# Designing a nanobody against an ArnR1-like winged helix domain

The target is an ArnR1-like winged helix-turn-helix domain-containing protein from metagenomes, possibly shown here as a single domain.

Target sequence: MPLRDGAAIRRERLQMIVEIVRREPGIRVGKIRILMAMRTGLTKKRVSEYVKELLEGGLLLVDEVGHFKVV

Starting nanobody: QVQLVESGGGLVQAGGSLRLSCAASGNLDDMRYVGWYRQTPGSQRELVATIVLNRKRPAGNTNYVDSVKGRFTISGDNAKNTVYLQMSSLKPEDTAVYYCNLFQLDDDPDDFELYWGQGTQVTVSS

In silico complex, binder last:
Amino acid sequence: MPLRDGAAIRRERLQMIVEIVRREPGIRVGKIRILMAMRTGLTKKRVSEYVKELLEGGLLLVDEVGHFKVV
Amino acid sequence: QVQLVESGGGLVQAGGSLRLSCAASGNLDDMRYVGWYRQTPGSQRELVATIVLNRKRPAGNTNYVDSVKGRFTISGDNAKNTVYLQMSSLKPEDTAVYYCNLFQLDDDPDDFELYWGQGTQVTVSS
């Protein structure tokens, strides 16, 4: 069975998070963690690592009360 | 816990420049999302600029509200745990109390930390 490379899986996970936030502007990190864990089986800690990458990359913003939106 | 102290505000003529500092101390995470906001009496705080800092990497992306693009520059110094807002071509409408805040994700899956400074006054005279 062919295996998908790790970079493609990572891109899919990052894209999933961006879409979650796009569909629900103002979503909080707790809900992002739950939705990703349900869809991918990732731990909440691993999801938080992806969220940090998206913040560092400028694809997500967080506002003054902790709500997320897409750039 | 984290403490934020703003400094660098003051009175300046229109067209002038100021540099604000936001010094952070305490239990800082490797990755921090830091913002500058401003507020006039009777209004809600307005976003000015944000920066992502990571102790293990060069400073990440920045973002600005349209009204300050090209005039203000946000930057960070991880060694000093300080974020700066360089303000140039100041206008009277930039007059406000400027606040910094700091957001960091807690390892607790349902939690985050958000801290605010006490603010520094910027007054731009015409």

The site spans helical residues, including the target's Val29, Arg33, Lys52, Leu55 and Glu56, and a strand-and-loop stretch from Leu61 to Phe68. Numbering is sequential along each chain and follows no antibody scheme.

All structures and binding outcomes here are computer predictions, not measurements. Each candidate makes one replacement in the binder and is compared with the parent sequence, the best design so far.

## 1. Y33V

What does Y33V do to affinity?

Prediction: It raises it. In CDR1, tyrosine touches the target's Leu55, Leu61 and Val62, while valine keeps only Val62. The smaller side chain may let the binder settle differently, since its Asn101 and Leu114 now reach the target's Glu64. Y33V is carried forward.

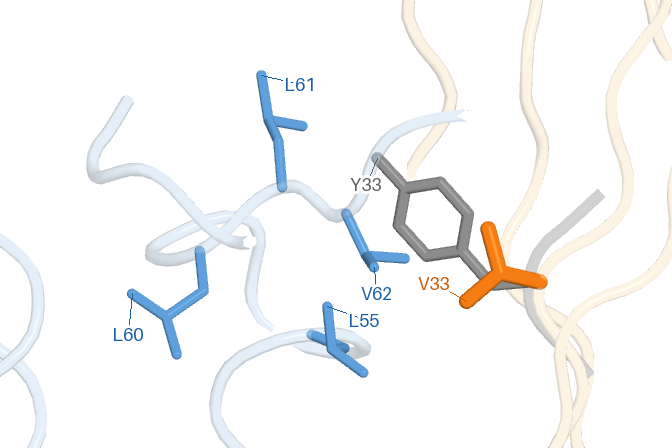
Y33V near the target's Leu55, Leu61 and Val62, with the old side chain gray, the new one orange and target residues blue. Throughout, dashed lines are the polar contacts of just the one model drawn; the text counts only contacts that most of the models share.

## 2. M31L

Is the M31L variant a stronger or weaker binder than its parent?

Prediction: Neither, about on par. Both hydrophobic side chains rest against the target's Lys52 and Glu56, so they seem interchangeable at this CDR1 position. Methionine stays.

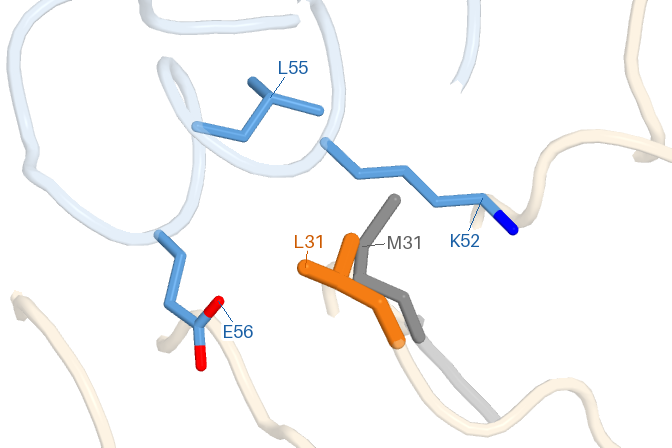
M31L beside the target's Lys52, Leu55 and Glu56.

## 3. V52T

Does V52T make the binder less sticky?

Prediction: Yes, less sticky. This CDR2 valine lies against the target's Leu55 and Glu56. Threonine trades the Leu55 packing for a hydrogen bond to that residue's backbone, apparently a poor exchange for nonpolar contact.

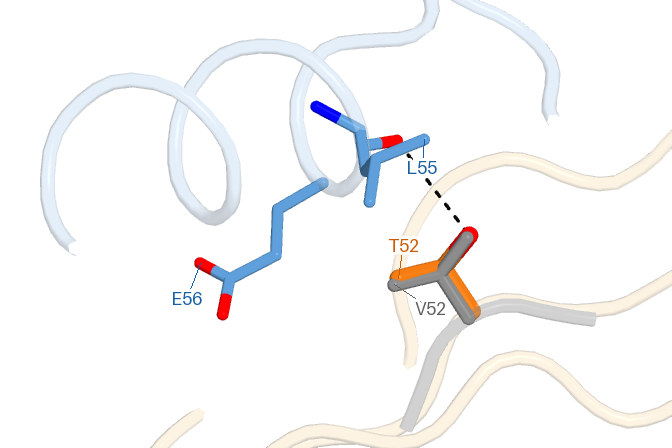
V52T beside the target's Leu55 and Glu56.

## 4. N54H

With N54H, does the binder hold on any differently?

Prediction: Not really. Histidine preserves this CDR2 asparagine's hydrogen bond and packing with the target's Glu56, which may explain the tie despite some lost CDR1 contacts. Asparagine stays.

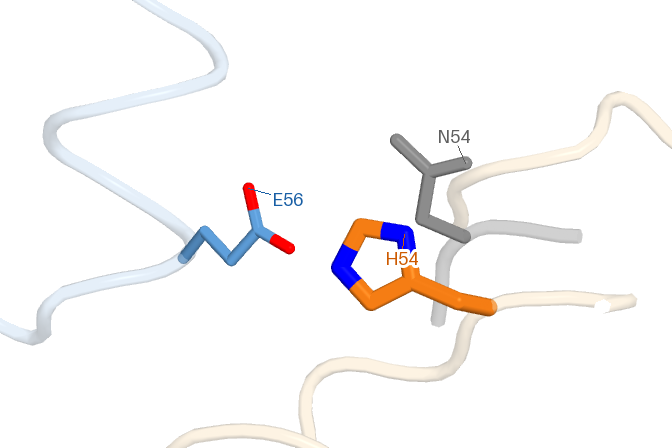
N54H beside the target's Glu56.

## 5. D108G

Any binding benefit from D108G?

Prediction: Yes, a benefit. In the parent, this CDR3 aspartate has no lasting target contact, and glycine only grazes the target's Lys44. Glycine's flexibility may let the loop rearrange: the binder's Asp111 gains a salt bridge with the target's Arg33 and packs against Gly30. D108G joins the parent sequence.

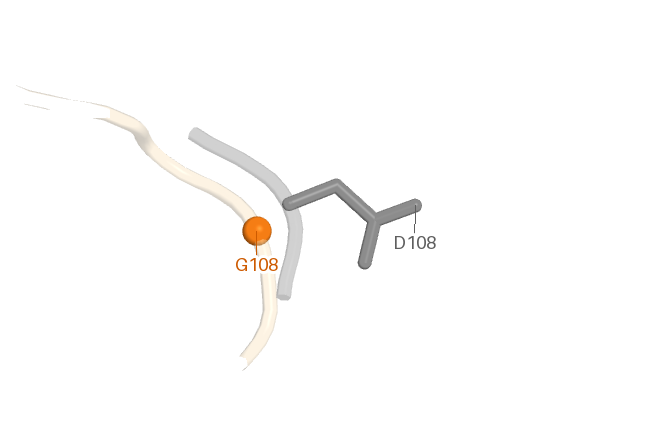
D108G, with no target residue near enough to draw.

## 6. F103N

Suppose F103N is introduced. What happens to binding?

Prediction: It probably weakens sharply. The CDR3 phenylalanine covers the target's Val62, Gly66 and Phe68. With asparagine, no reliable bound arrangement emerges, plausibly because a small polar amide cannot cover this nonpolar patch.

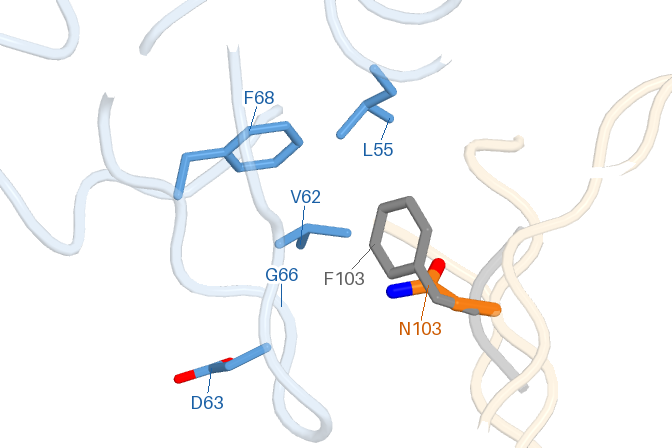
F103N near the target's Val62, Gly66 and Phe68.

## 7. E113Y

How does E113Y affect affinity?

Prediction: It lowers it. Neither residue at this CDR3 position touches the target consistently. The binder's Asp111 loses packing with the target's Arg33, while Gly108 gains a backbone hydrogen bond to the target's Lys44. These indirect shifts do not clearly explain the decline.

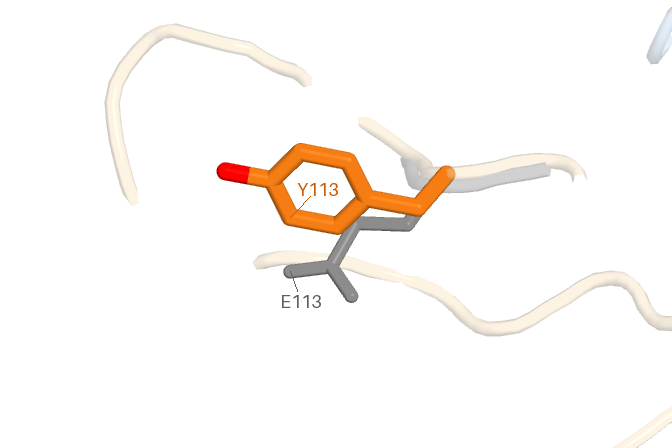
E113Y, with no target residue close enough to show.

## 8. V33T

Does V33T make a stronger or weaker binder?

Prediction: Weaker. Threonine matches valine's shape and still touches the target's Val62, so the contacts offer no explanation. A hydroxyl may simply be costly beside that hydrophobic side chain.

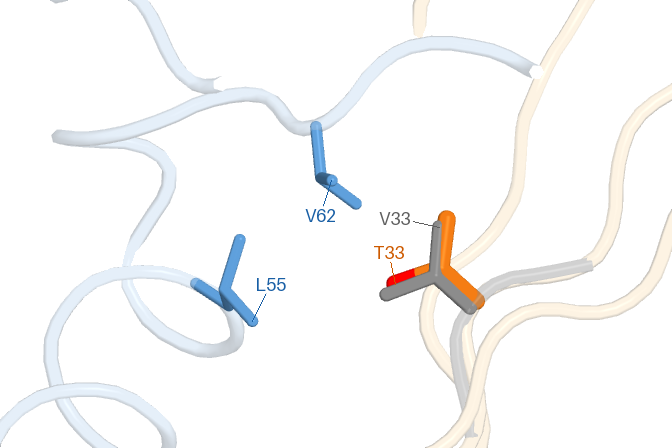
V33T near the target's Leu55 and Val62.

## 9. L105W

Is the binder less sticky with L105W?

Prediction: Yes, much less. This CDR3 leucine sits against the target's Val29, Ser48 and Lys52. Tryptophan adds Val51 and Leu55 but gives up Val29, and the binder's Phe103 loses the target's Phe68. The bulky ring seems to displace its neighbors.

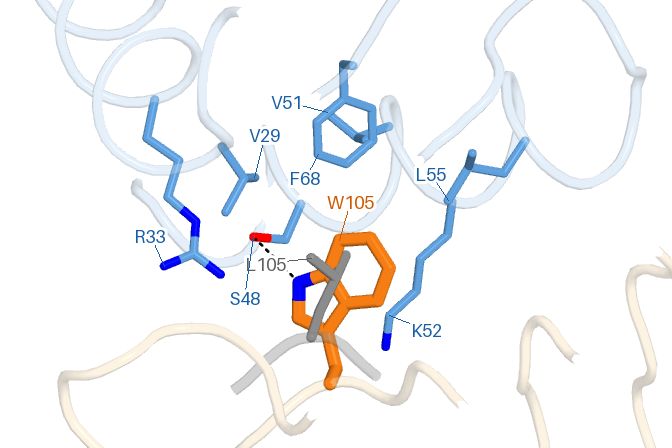
L105W among the target's Val29, Ser48, Val51, Lys52 and Leu55.

## 10. L105I

Does swapping in L105I change the binder's hold?

Prediction: Yes, it holds on better. Isoleucine keeps the target's Val29 and Lys52 and exchanges polar Ser48 for Val51. Its branching probably suits the space between the two valines, even though the binder's Asp111 loses polar links to the target's Arg33 and Lys44. L105I is carried forward.

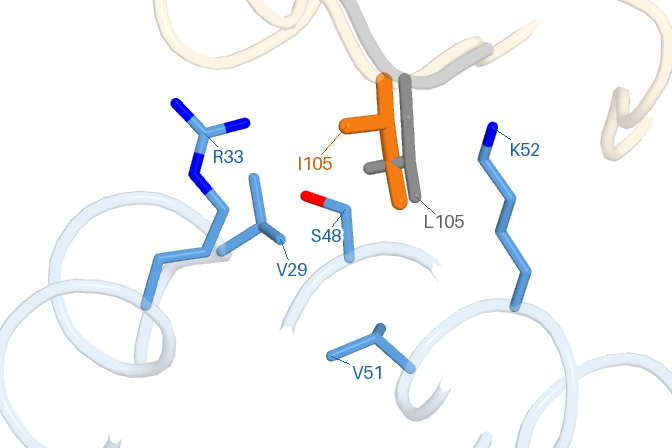
L105I among the target's Val29, Ser48, Val51 and Lys52.

## 11. F103L

Does binding gain anything from F103L?

Prediction: No, it is a major liability. Leucine only brushes the target's Asp63 and Gly66, losing the ring's contacts with Val62 and Phe68. The binder's Asn61 also loses its backbone hydrogen bond to the target's Glu56. Hydrophobicity alone appears insufficient here.

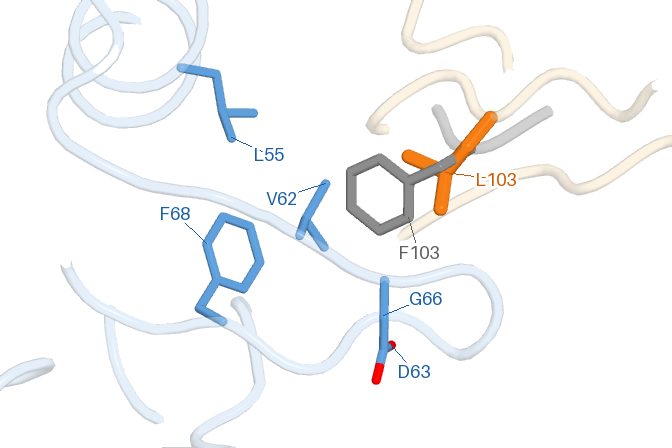
F103L near the target's Val62, Asp63, Gly66 and Phe68.

## 12. I105S

What would happen to binding with I105S?

Prediction: It would probably weaken greatly. Isoleucine's fit against the target's Val29, Val51 and Lys52 gives way to an uncertain binding geometry. Serine is presumably too small and polar to fill that space.

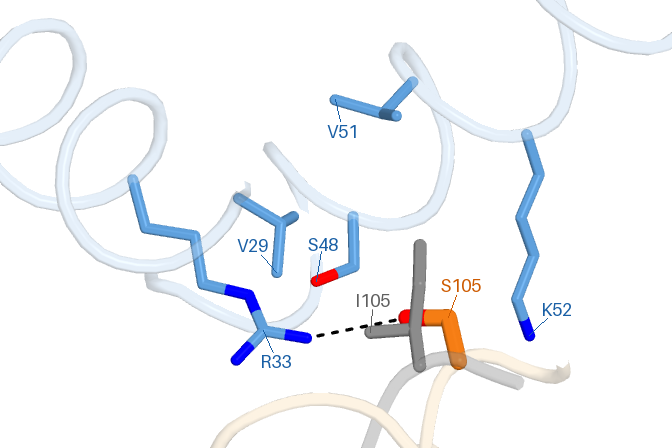
I105S near the target's Val29, Val51 and Lys52.

## 13. M31E

What does M31E do to affinity?

Prediction: It lowers it. Methionine now touches the target's Lys52, Leu55 and Glu56. Glutamate loses Leu55 and brings a negative charge close to Glu56, a likely repulsion that neutral leucine avoids.

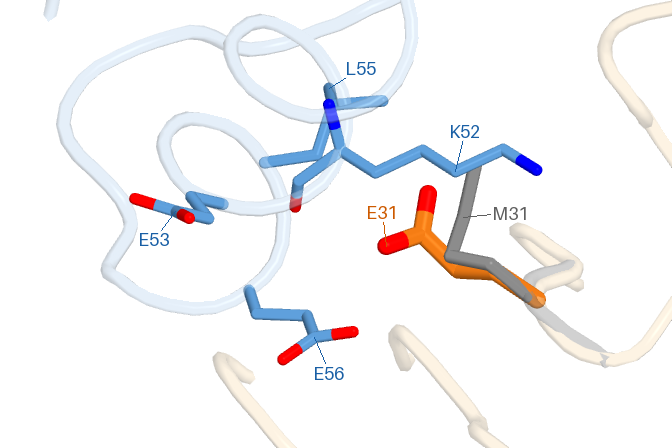
M31E beside the target's Lys52, Leu55 and Glu56.

## 14. D106Y

Is the D106Y variant stronger or weaker than its parent?

Prediction: Neither, about level. Aspartate and tyrosine both merely skim the target's Arg33, suggesting that this CDR3 side chain contributes little. Aspartate stays.

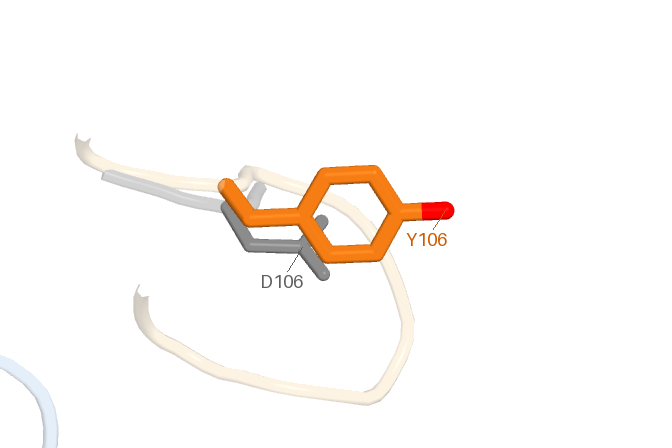
D106Y, with no target residue within drawing range.

## 15. V52R

Does the binder become less sticky with V52R?

Prediction: Yes, far less. Valine fits against the target's Leu55 and Glu56, whereas arginine yields no dependable complex. Although it could in principle pair with Glu56, its long, charged side chain probably lacks room.

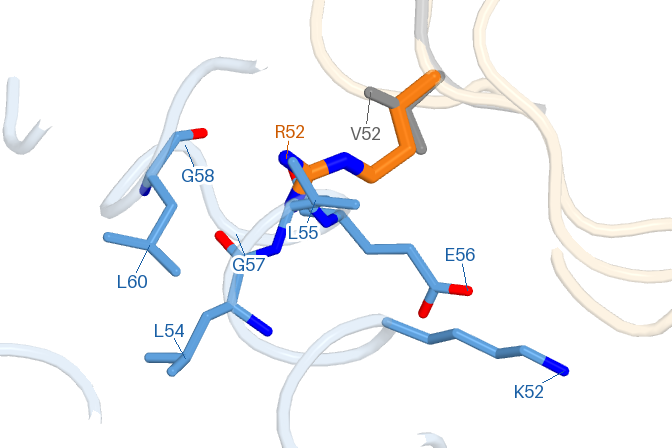
V52R overlaid on the parent's pose, near the target's Leu55 and Glu56.

## 16. K56Y

If we swap in K56Y, is the hold any different?

Prediction: Not really, much as before. Neither side chain at this CDR2 position engages the target steadily, so the change in chemistry seems to go unfelt. Lysine stays.

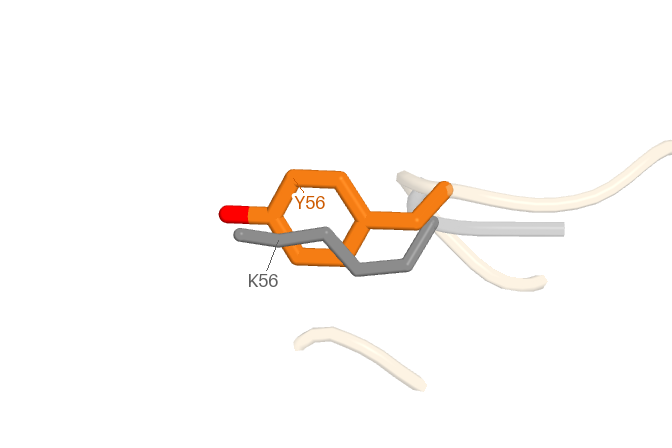
K56Y, with no target residue near enough to appear.

## 17. F103K

Any binding benefit from F103K?

Prediction: None, it is a serious liability. Lysine keeps the target's Val62 but leaves Gly66 and Phe68 for acidic Asp63 and Glu64. The binder's Phe112 moves onto Val62 and Phe68, apparently without compensating, and its Ile105 loses the target's Val29.

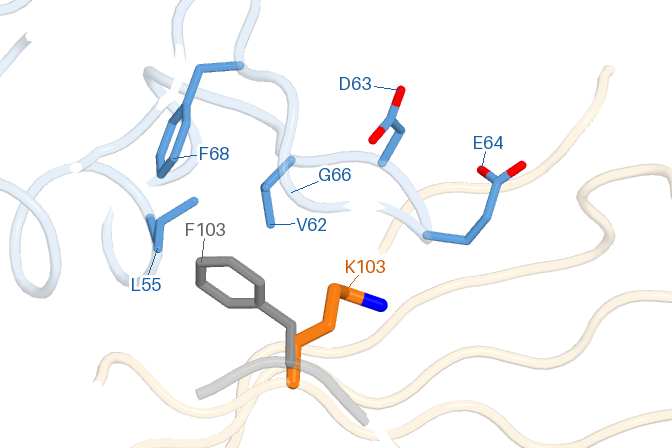
F103K near the target's Val62, Asp63, Glu64 and Phe68.

## 18. F103D

Suppose the binder carries F103D. How does binding respond?

Prediction: It probably weakens drastically. No trustworthy placement on the target is found. Aspartate removes the ring that covers the target's Val62, Gly66 and Phe68, and its charge is likely unwelcome on a nonpolar patch bordered by acids.

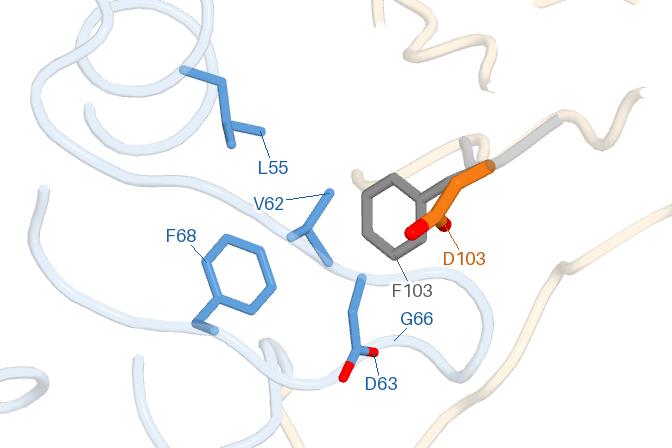
F103D overlaid on the parent's pose, near the target's Val62, Asp63, Gly66 and Phe68.

## Which design comes out best?

The best design is Y33V+D108G+L105I. It is predicted to bind far better than the starting nanobody, with a confidently modelled interface.

Final sequence: QVQLVESGGGLVQAGGSLRLSCAASGNLDDMRVVGWYRQTPGSQRELVATIVLNRKRPAGNTNYVDSVKGRFTISGDNAKNTVYLQMSSLKPEDTAVYYCNLFQIDDGPDDFELYWGQGTQVTVSS

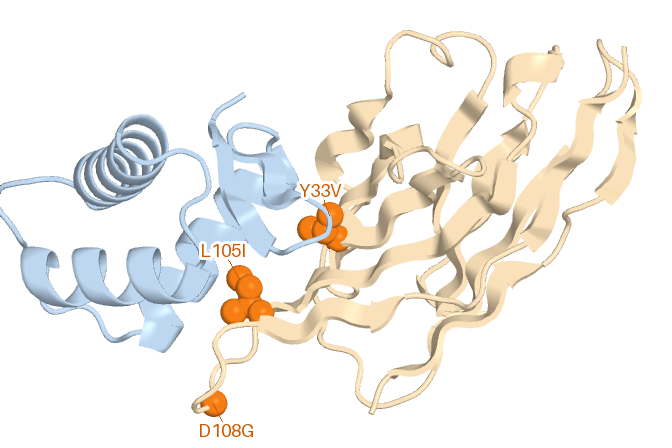
The final complex, with the target pale blue, the binder pale orange and side chains that differ from the start as orange spheres.

## What does this target want from a binder?

The predictions favor two well-fitted hydrophobic anchors in CDR3: Phe103 over the target's Val62, Gly66 and Phe68, and Ile105 against the target's Val29, Val51 and Lys52. Compact nonpolar valines suit binder positions 33 and 52, and methionine or leucine suits 31.

Polar contacts surround this core. The binder's Asn54, Arg57 and Asn61 engage the target's Glu56, its Asp29 pairs with the target's Lys52, and its Asp107 and Asp111 pair with the target's Arg33. Glycine is favored at binder position 108, perhaps for loop freedom, while 54 tolerates histidine, and 56 and 106 tolerate tyrosine.

In the binder, the predictions argue against losing the ring at 103, very bulky or small polar residues at 105, threonine at 33 or 52, arginine at 52, negative charge at 31 and tyrosine at 113.